The target is a DUF2017 family protein from Microbacterium, possibly a single domain of it. Its binding site is mostly helical, with loop segments alongside, and mixes hydrophobic patches with charged side chains.

Target sequence: MELAEGEADYLTELLEQYRELVVSAPHHDPAVARLSPDAYPDDAEASAEFRRLTSDEVSERRFADLDVVLDLLRSRPSTASPGTPVTLRLDPVGQSAWLRALAGLRLVLATRIGIDDENPEAPGDPRYDVYEWLGYRQEMLLRSLEA

Starting binder, a 94-residue, three-helix minibinder: MSKKEKIAVIKPFVKFFKQIAEEIAEEIDDDDDDDDDSKVKQFKKESILTGMLELVDLSLDILEDDDDEEAEELKKELKSVKKQILKLMRKLLR

In silico complex, binder last:
Amino acid sequence: MELAEGEADYLTELLEQYRELVVSAPHHDPAVARLSPDAYPDDAEASAEFRRLTSDEVSERRFADLDVVLDLLRSRPSTASPGTPVTLRLDPVGQSAWLRALAGLRLVLATRIGIDDENPEAPGDPRYDVYEWLGYRQEMLLRSLEA
Amino acid sequence: MSKKEKIAVIKPFVKFFKQIAEEIAEEIDDDDDDDDDSKVKQFKKESILTGMLELVDLSLDILEDDDDEEAEELKKELKSVKKQILKLMRKLLR
């Protein structure tokens, strides 16, 4: 994964904010609800039981994923020359952590923007550019796994 | 946390994962769907695929240390579904 130095810094800030959301997990936050999918769409009772059995593990994994991702970003060479792209080499654990972290962050941002209401483009909201940029980064990561 | 209880819950929805992935694949290939907003439809598919990816990966972790034939078969099916999910996510993101 290659990032410009400014992109790596900005992504670090976004992921730190997302990590704080995952840790605090306020029950009233619609972004937190969006992160909790139904395992059995046709059976609400089974879906609730599955969530009850697995919700701690899902939350722990999101937290662990963010630790992996942030450690990779923070440990990048600090002596790299200005203007040099940041290259992150990902093993299978890092690849999965990045995929889940980017996807979750993008869902939270989309929820904050209100993508599923009357203003799907939210003209003038600078977070739409960030939402599309995160999608580009996800697509690049997914493309690199097919090589 | 009971591995056997979690396996019993995981096992029946592997089939649902496959069905949902096929439905999303058909919806992506169907560009003549002339509903109101393609961004809203794309977000819904991304949300579903993101949730499926998390649950598939969690299911694989839960089954990782289980050597029983049933668990091995479930892991093979989950890995196949994961590849399909990742492929569909890439198609959506353009």
């Amino acid at each position: 994964m290659e990032l410009a130095e400014g992109e790596a810094d900005y992504l670090t800030e976004l992921l730190e904010q997302y990590r704080e959301l995952v840790v605090s997990a306020p029950h009233h936050d619609p972004a937190v609800a969006r992160l909790s999918p139904d395992a059995y769409p046709d059976d609400a009772e089974a879906s609730a039981e599955f969530r009850r059995l697995t919700s701690d593990e899902v939350s722990e994994r999101r937290f662990a994923d963010l630790d992996v991702v942030l450690d990779l970003l923070r440990s990048r060479p600090s002596t790299a020359s200005p203007g040099t792209p940041v290259t992150l080499r990902l093993d299978p654990v890092g690849q999965s952590a990045w995929l889940r972290a980017l996807a979750g962050l993008r869902l939270v941002l989309a929820t904050r923007i209100g993508i599923d209401d009357e203003n799907p483009e939210a003209p003038g909201d600078p977070r739409y550019d960030v939402y599309e940029w995160l999608g580009y980064r996800q697509e690049m990561l997914l493309r690199s796994l097919e090589a | 946390m009971s591995k056997k209880e979690k396996i019993a819950v995981i096992k029946p929805f592997v089939k649902f994962f496959k069905q949902i992935a096929e439905e999303i694949a058909e919806e992506i290939d169907d560009d003549d769907d002339d509903d109101d907003d393609s961004k809203v439809k794309q977000f819904k598919k991304e949300s579903i695929l993101t949730g499926m990816l998390e649950l598939v990966d969690l299911s694989l972790d839960i089954l990782e240390d289980d050597d029983d034939e049933e668990a091995e078969e479930l892991k093979k099916e989950l890995k196949s579904v994961k590849k399909q999910i990742l492929k569909l996510m890439r198609k959506l993101l353009r």

All structures and binding effects here are computed, not measured. Mutations are always in the binder, and each variant is compared with the parent, the best design so far.

The first variant is p.Phe13Tyr + p.Glu54Gln. Phe13, in helix 1, rests against target Tyr40 and Phe50; Glu54, in helix 2, forms a salt bridge with target Arg62 and touches Arg100. Predicted affinity is unchanged. Tyr13 keeps the aromatic contacts and Gln54 hydrogen-bonds to Arg62, so a neutral polar partner may suffice for that arginine.

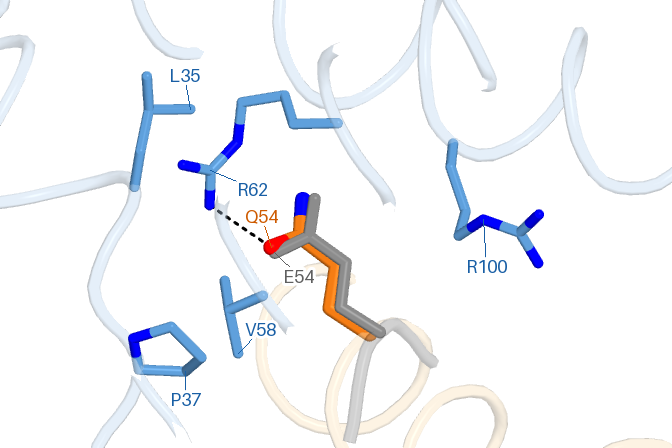
p.Glu54Gln near target Arg62 and Arg100, with the old side chain gray, the new one orange and target residues blue. These views use one predicted model apiece and draw its polar contacts as dashes; the text goes by what most predictions agree on, which may be fewer bonds.

In p.Lys6Arg + p.Arg90Gln, Lys6 starts without a steady contact, while Arg90 in helix 3 bridges target Glu139 and Glu146 and lies against Leu142 and Arg143. The predicted effect is neutral. Arg6 pairs with target Glu57, and Gln90 retains only Leu142. The new salt bridge and relief from Arg143's like charge may offset the losses.

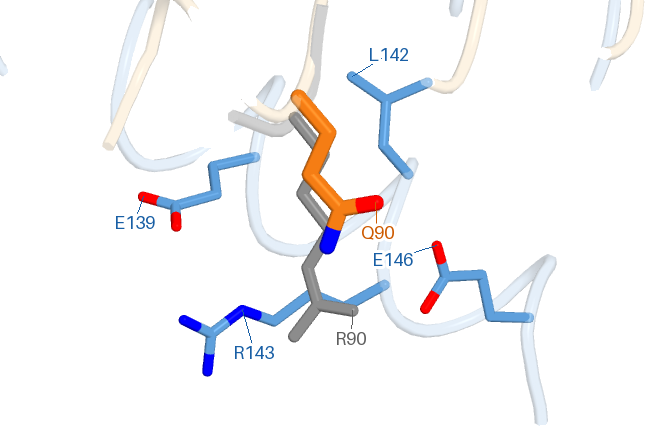
p.Arg90Gln with target Glu139, Leu142, Arg143 and Glu146.

Next comes p.Gly51Pro + p.Leu93Ala. Gly51 grazes target Pro37, and Leu93 covers target Gly135, Gln138 and Glu139. Predicted affinity holds steady. Pro51 settles against Pro37, while Ala93 reaches only Glu139. Packing gained in one place may balance packing lost in another.

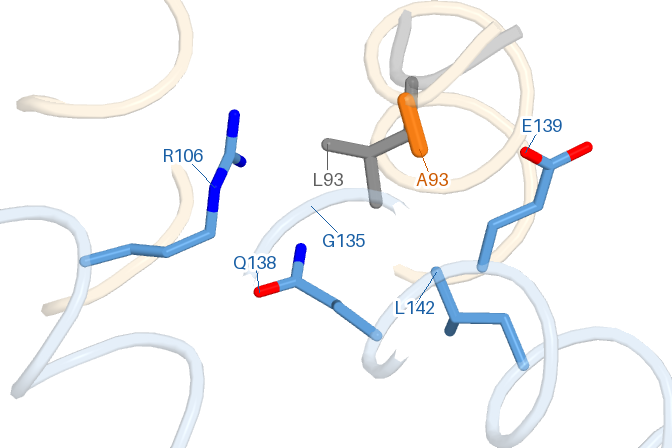
p.Leu93Ala with target Gly135, Gln138 and Glu139.

The variant p.Phe13His + p.Arg90Lys replaces the ring beside target Tyr40 and Phe50 and the arginine between target Glu139 and Glu146. Again the predicted effect is neutral. His13 keeps its neighbors and hydrogen-bonds to Tyr40; Lys90 pairs with Glu146 alone. The Glu139 bridge appears dispensable.

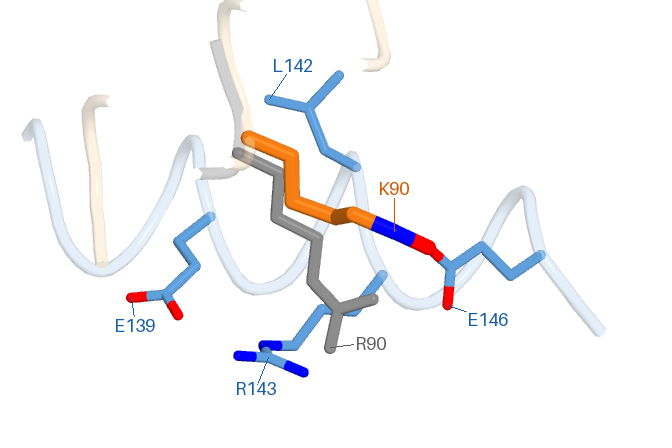
p.Arg90Lys with target Glu139, Leu142, Arg143 and Glu146.

With p.Phe16His + p.Glu46Asn, the residues replaced are Phe16, which leans on target Tyr40, and Glu46, which bridges target Arg106 and hydrogen-bonds to Tyr131. Predicted affinity stays about level. His16 keeps Tyr40 and bonds to the backbone of target Ala39, perhaps compensating for Asn46, which only skims Arg106.

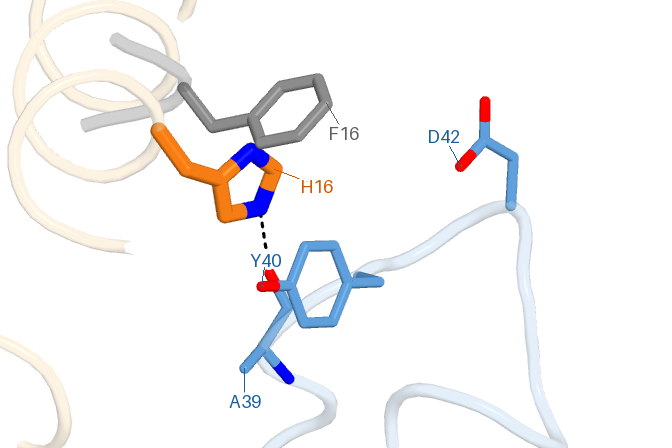
p.Phe16His beside target Ala39 and Tyr40.

In p.Phe13Ser + p.Phe43Glu, two rings are removed: Phe13, by target Tyr40 and Phe50, and Phe43, among target Arg34, Leu107, Ala110, Ile115 and Asp116. The predicted effect is negligible. Ser13 still touches Tyr40, and Glu43 lies against target Ile115 and Tyr131, hydrogen-bonding to the latter. These contacts do not fully explain why losing so much packing is tolerated.

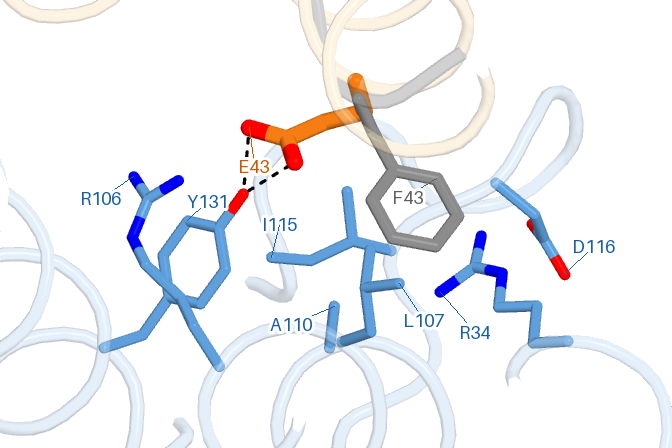
p.Phe43Glu among target Arg34, Leu107, Ala110, Ile115 and Tyr131.

The variant p.Phe13Ala + p.Leu55Tyr changes two residues that both touch target Phe50, with Phe13 also meeting Tyr40. Predicted affinity increases, and this becomes the parent. Ala13 keeps Phe50, while Tyr55 spans Phe50 and target Thr54. Binder Leu58 also gains target Val58, and binder Met89 gains target Leu142. A smaller residue at 13 may make room for a broad ring at 55, though neither mutation is tested alone.

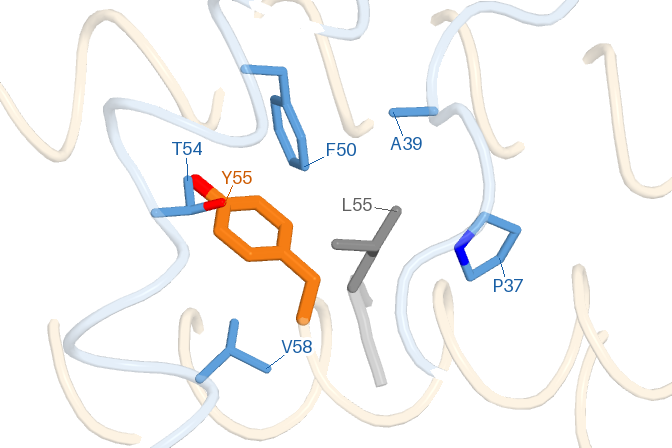
p.Leu55Tyr with target Phe50, Thr54 and Val58.

Then p.Glu46Asp + p.Tyr55Ile shortens the acid paired with target Arg106 and replaces the ring over target Phe50 and Thr54. The predicted effect is negative. Asp46 preserves the salt bridge, but Ile55 misses Thr54, and the new Val58 and Leu142 contacts disappear. Reduced coverage at 55 is a plausible cause.

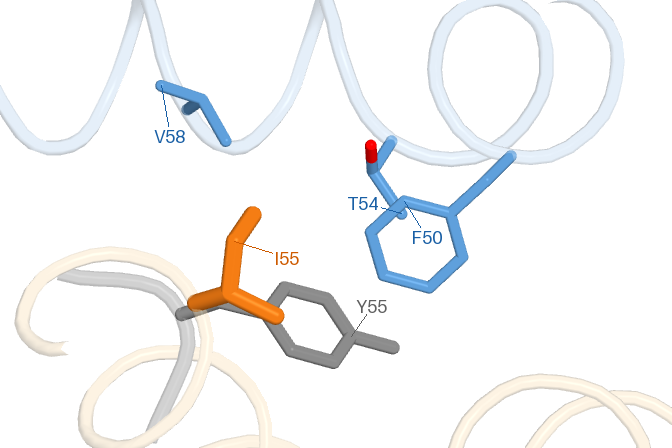
p.Tyr55Ile with target Phe50, Thr54 and Val58.

In p.Met1Leu + p.Gln42Ala, the terminal Met1 touches target Leu53, and Gln42 brushes target Arg106. Predicted affinity decreases. Leu1 still meets Leu53, and Ala42 has no steady partner. The target's Val58 and Leu142 again lose binder Leu58 and Met89, but the small local changes offer no clear explanation.

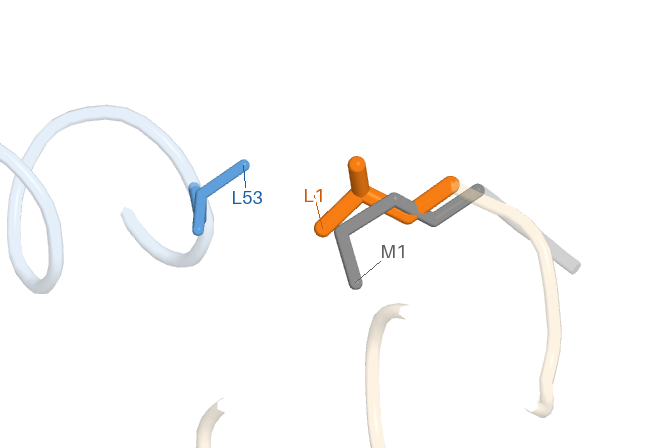
p.Met1Leu beside target Leu53.

The variant p.Phe43Ser + p.Tyr55Leu takes one ring from target Arg34, Leu107, Ala110 and Ile115 and another from target Phe50 and Thr54. Its predicted effect is negative. Ser43 hydrogen-bonds to Arg34 but leaves the hydrophobic patch, while Leu55 keeps Phe50 and trades Thr54 for target Pro37 and Ala39. Either loss could be responsible.

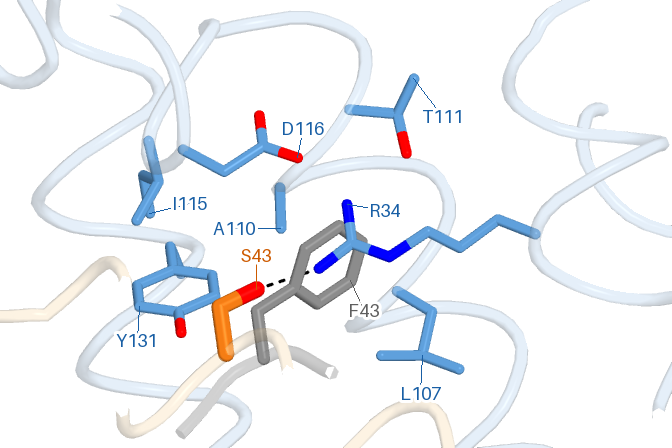
p.Phe43Ser among target Arg34, Leu107, Ala110 and Ile115.

For p.Ser47Asp + p.Met89Tyr, Ser47 initially bonds to the backbone of target Arg34 and touches Leu107, and Met89 rests on target Leu142. Predicted affinity decreases. Asp47 forms a salt bridge with Arg34 but loses the backbone bond and Leu107. Tyr89 adds target Ala103 and a hydrogen bond to Gln138, while binder Glu54 ends up near the like-charged target Asp65. The added charge or bulk may shift helix 2 unfavorably.

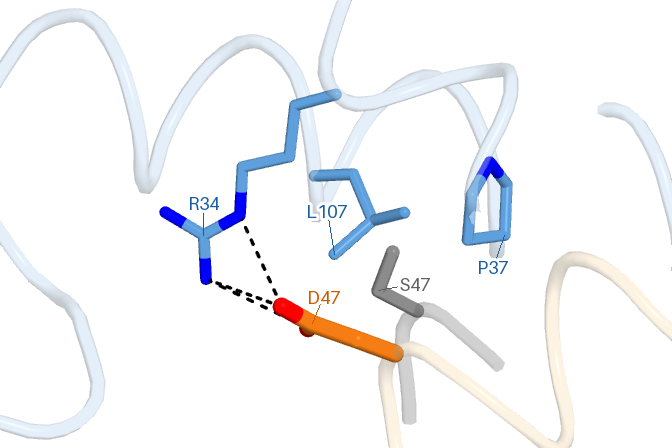
p.Ser47Asp with target Arg34, Pro37 and Leu107.

In p.Leu58Ile + p.Met89Val, β-branched residues replace Leu58, against target Glu57 and Val58, and Met89, against target Leu142. The predicted effect is negative. Ile58 adds target Thr54 and Arg61 and Val89 keeps Leu142, yet binder Ser47 loses its backbone bond and Leu107 contact. β-branched side chains suit helices less well, which may disturb the fit.

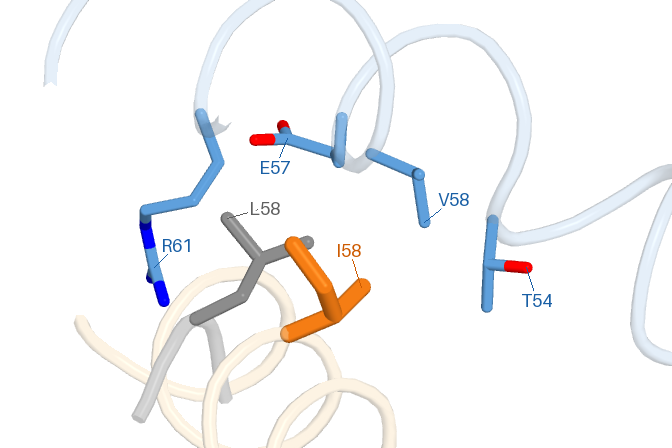
p.Leu58Ile with target Thr54, Glu57, Val58 and Arg61.

The variant p.Met1Phe + p.Tyr55Leu alters the residues touching target Leu53 and target Phe50 and Thr54, respectively. Predicted affinity decreases. Phe1 stays on Leu53, Leu55 again exchanges Thr54 for target Pro37 and Ala39, and binder Ser47 loses its backbone bond. Every replacement of Tyr55 accompanies a predicted decrease, suggesting that the ring matters, although a second mutation is always present.

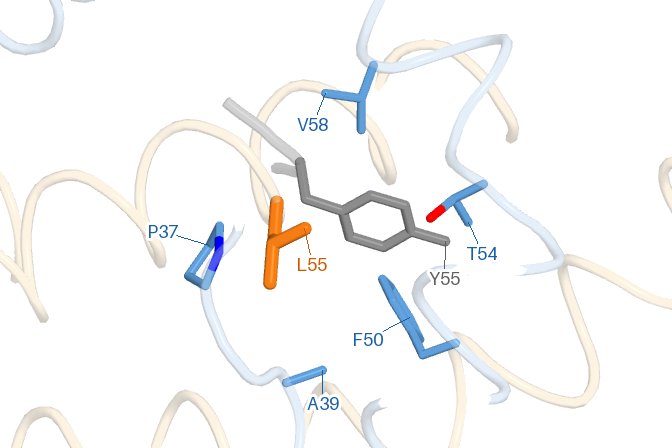
p.Tyr55Leu with target Pro37, Ala39, Phe50 and Thr54.

In p.Val14Ala + p.Gly51Tyr, neither original residue has a steady target contact in the parent. The predicted effect is positive, and both mutations are carried forward. Ala14 remains off the interface, whereas Tyr51 lies against target Ser36, Pro37 and Phe50. Binder Phe17 and Ile48 also reach target Ala39 and Pro37, respectively. The ring probably fills space that glycine leaves empty, more broadly than the earlier proline, though Ala14 could contribute indirectly.

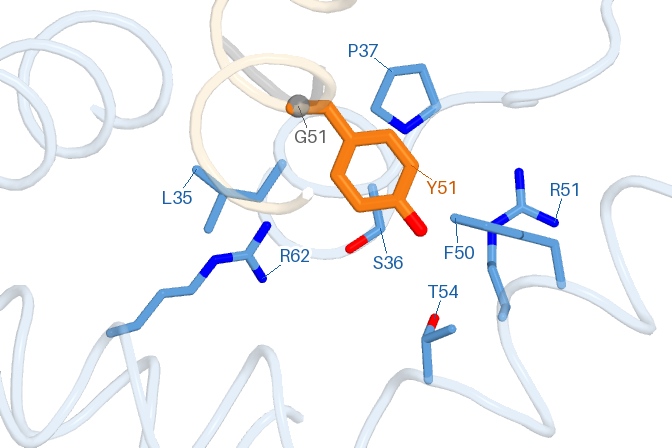
p.Gly51Tyr with target Ser36, Pro37 and Phe50.

Next, p.Lys6Met + p.Asp61Gln removes two charges: Lys6, now paired with target Glu57, and Asp61, paired with target Arg61. Predicted affinity is about the same, so the parent stays. Met6 only grazes Glu57, and Gln61 hydrogen-bonds to Arg61. These salt bridges may add little, as is common when water competes for the charges.

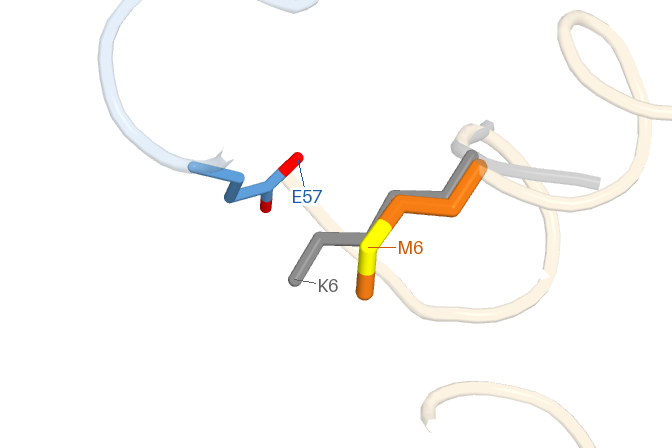
p.Lys6Met beside target Glu57.

In p.Phe16Ser + p.Arg94Gln, Phe16 lies against target Tyr40 and Pro41, and the terminal Arg94 has no steady partner. Predicted affinity increases, and both mutations are kept. Ser16 retains Tyr40 and bonds to the backbone of target Ala39; Gln94 just brushes target Glu139. Binder Ala13 gains a backbone hydrogen bond to Tyr40, and binder Ile20 meets Pro41. His16 makes the Ala39 bond in an earlier, neutral variant, so serine's small size may matter too, letting helix 1 settle against the loop.

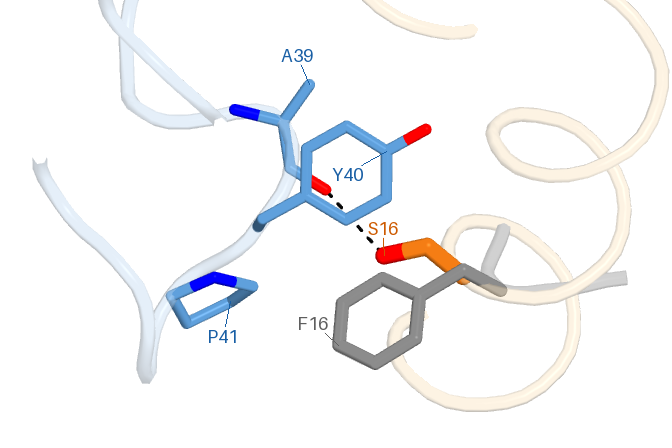
p.Phe16Ser with target Ala39, Tyr40 and Pro41.

This last variant is the best overall, with a confidently modelled interface and a large predicted improvement over the start. It carries p.Phe13Ala + p.Val14Ala + p.Phe16Ser + p.Gly51Tyr + p.Leu55Tyr + p.Arg94Gln.

Final sequence: MSKKEKIAVIKPAAKSFKQIAEEIAEEIDDDDDDDDDSKVKQFKKESILTYMLEYVDLSLDILEDDDDEEAEELKKELKSVKKQILKLMRKLLQ

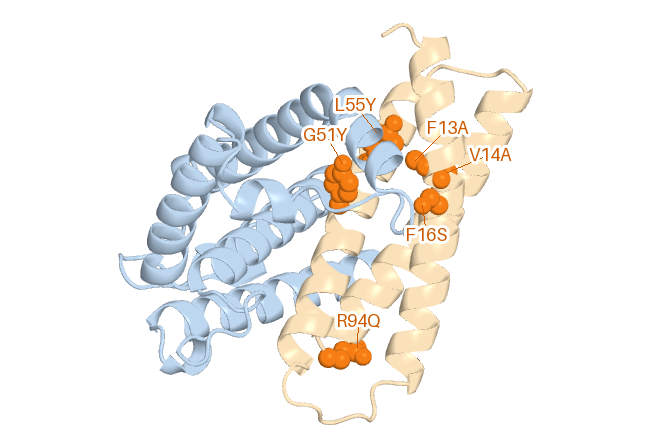
The final complex, with the target pale blue, the binder pale orange and side chains that differ from the start as orange spheres.

The predictions favor a binder that covers target Phe50 and the loop from Ser36 to Pro41. On the binder, that means tyrosines at 51 and 55, with small residues facing them from helix 1: alanine at 13 and a hydrogen-bonding serine at 16. Since mutations come in pairs, these individual roles remain inferences.

The rest of the modelled interface relies on binder Phe43 and Thr50 around target Leu107, a small polar Ser47 at the backbone of target Arg34, Leu58 against target Val58, and Leu86 and Met89 against target Leu142. Binder acids at 46, 54, 57 and 61 meet target Arg106, Arg62, Arg100 and Arg61, respectively, though neutral amides appear tolerated at 46, 54 and 61. The predictions argue against aliphatic residues at 55, against combining an acid at 47 with a ring at 89, and against β-branching at 58 and 89 together. Overall, they favor a close fit around Phe50 and the loop over extra salt bridges.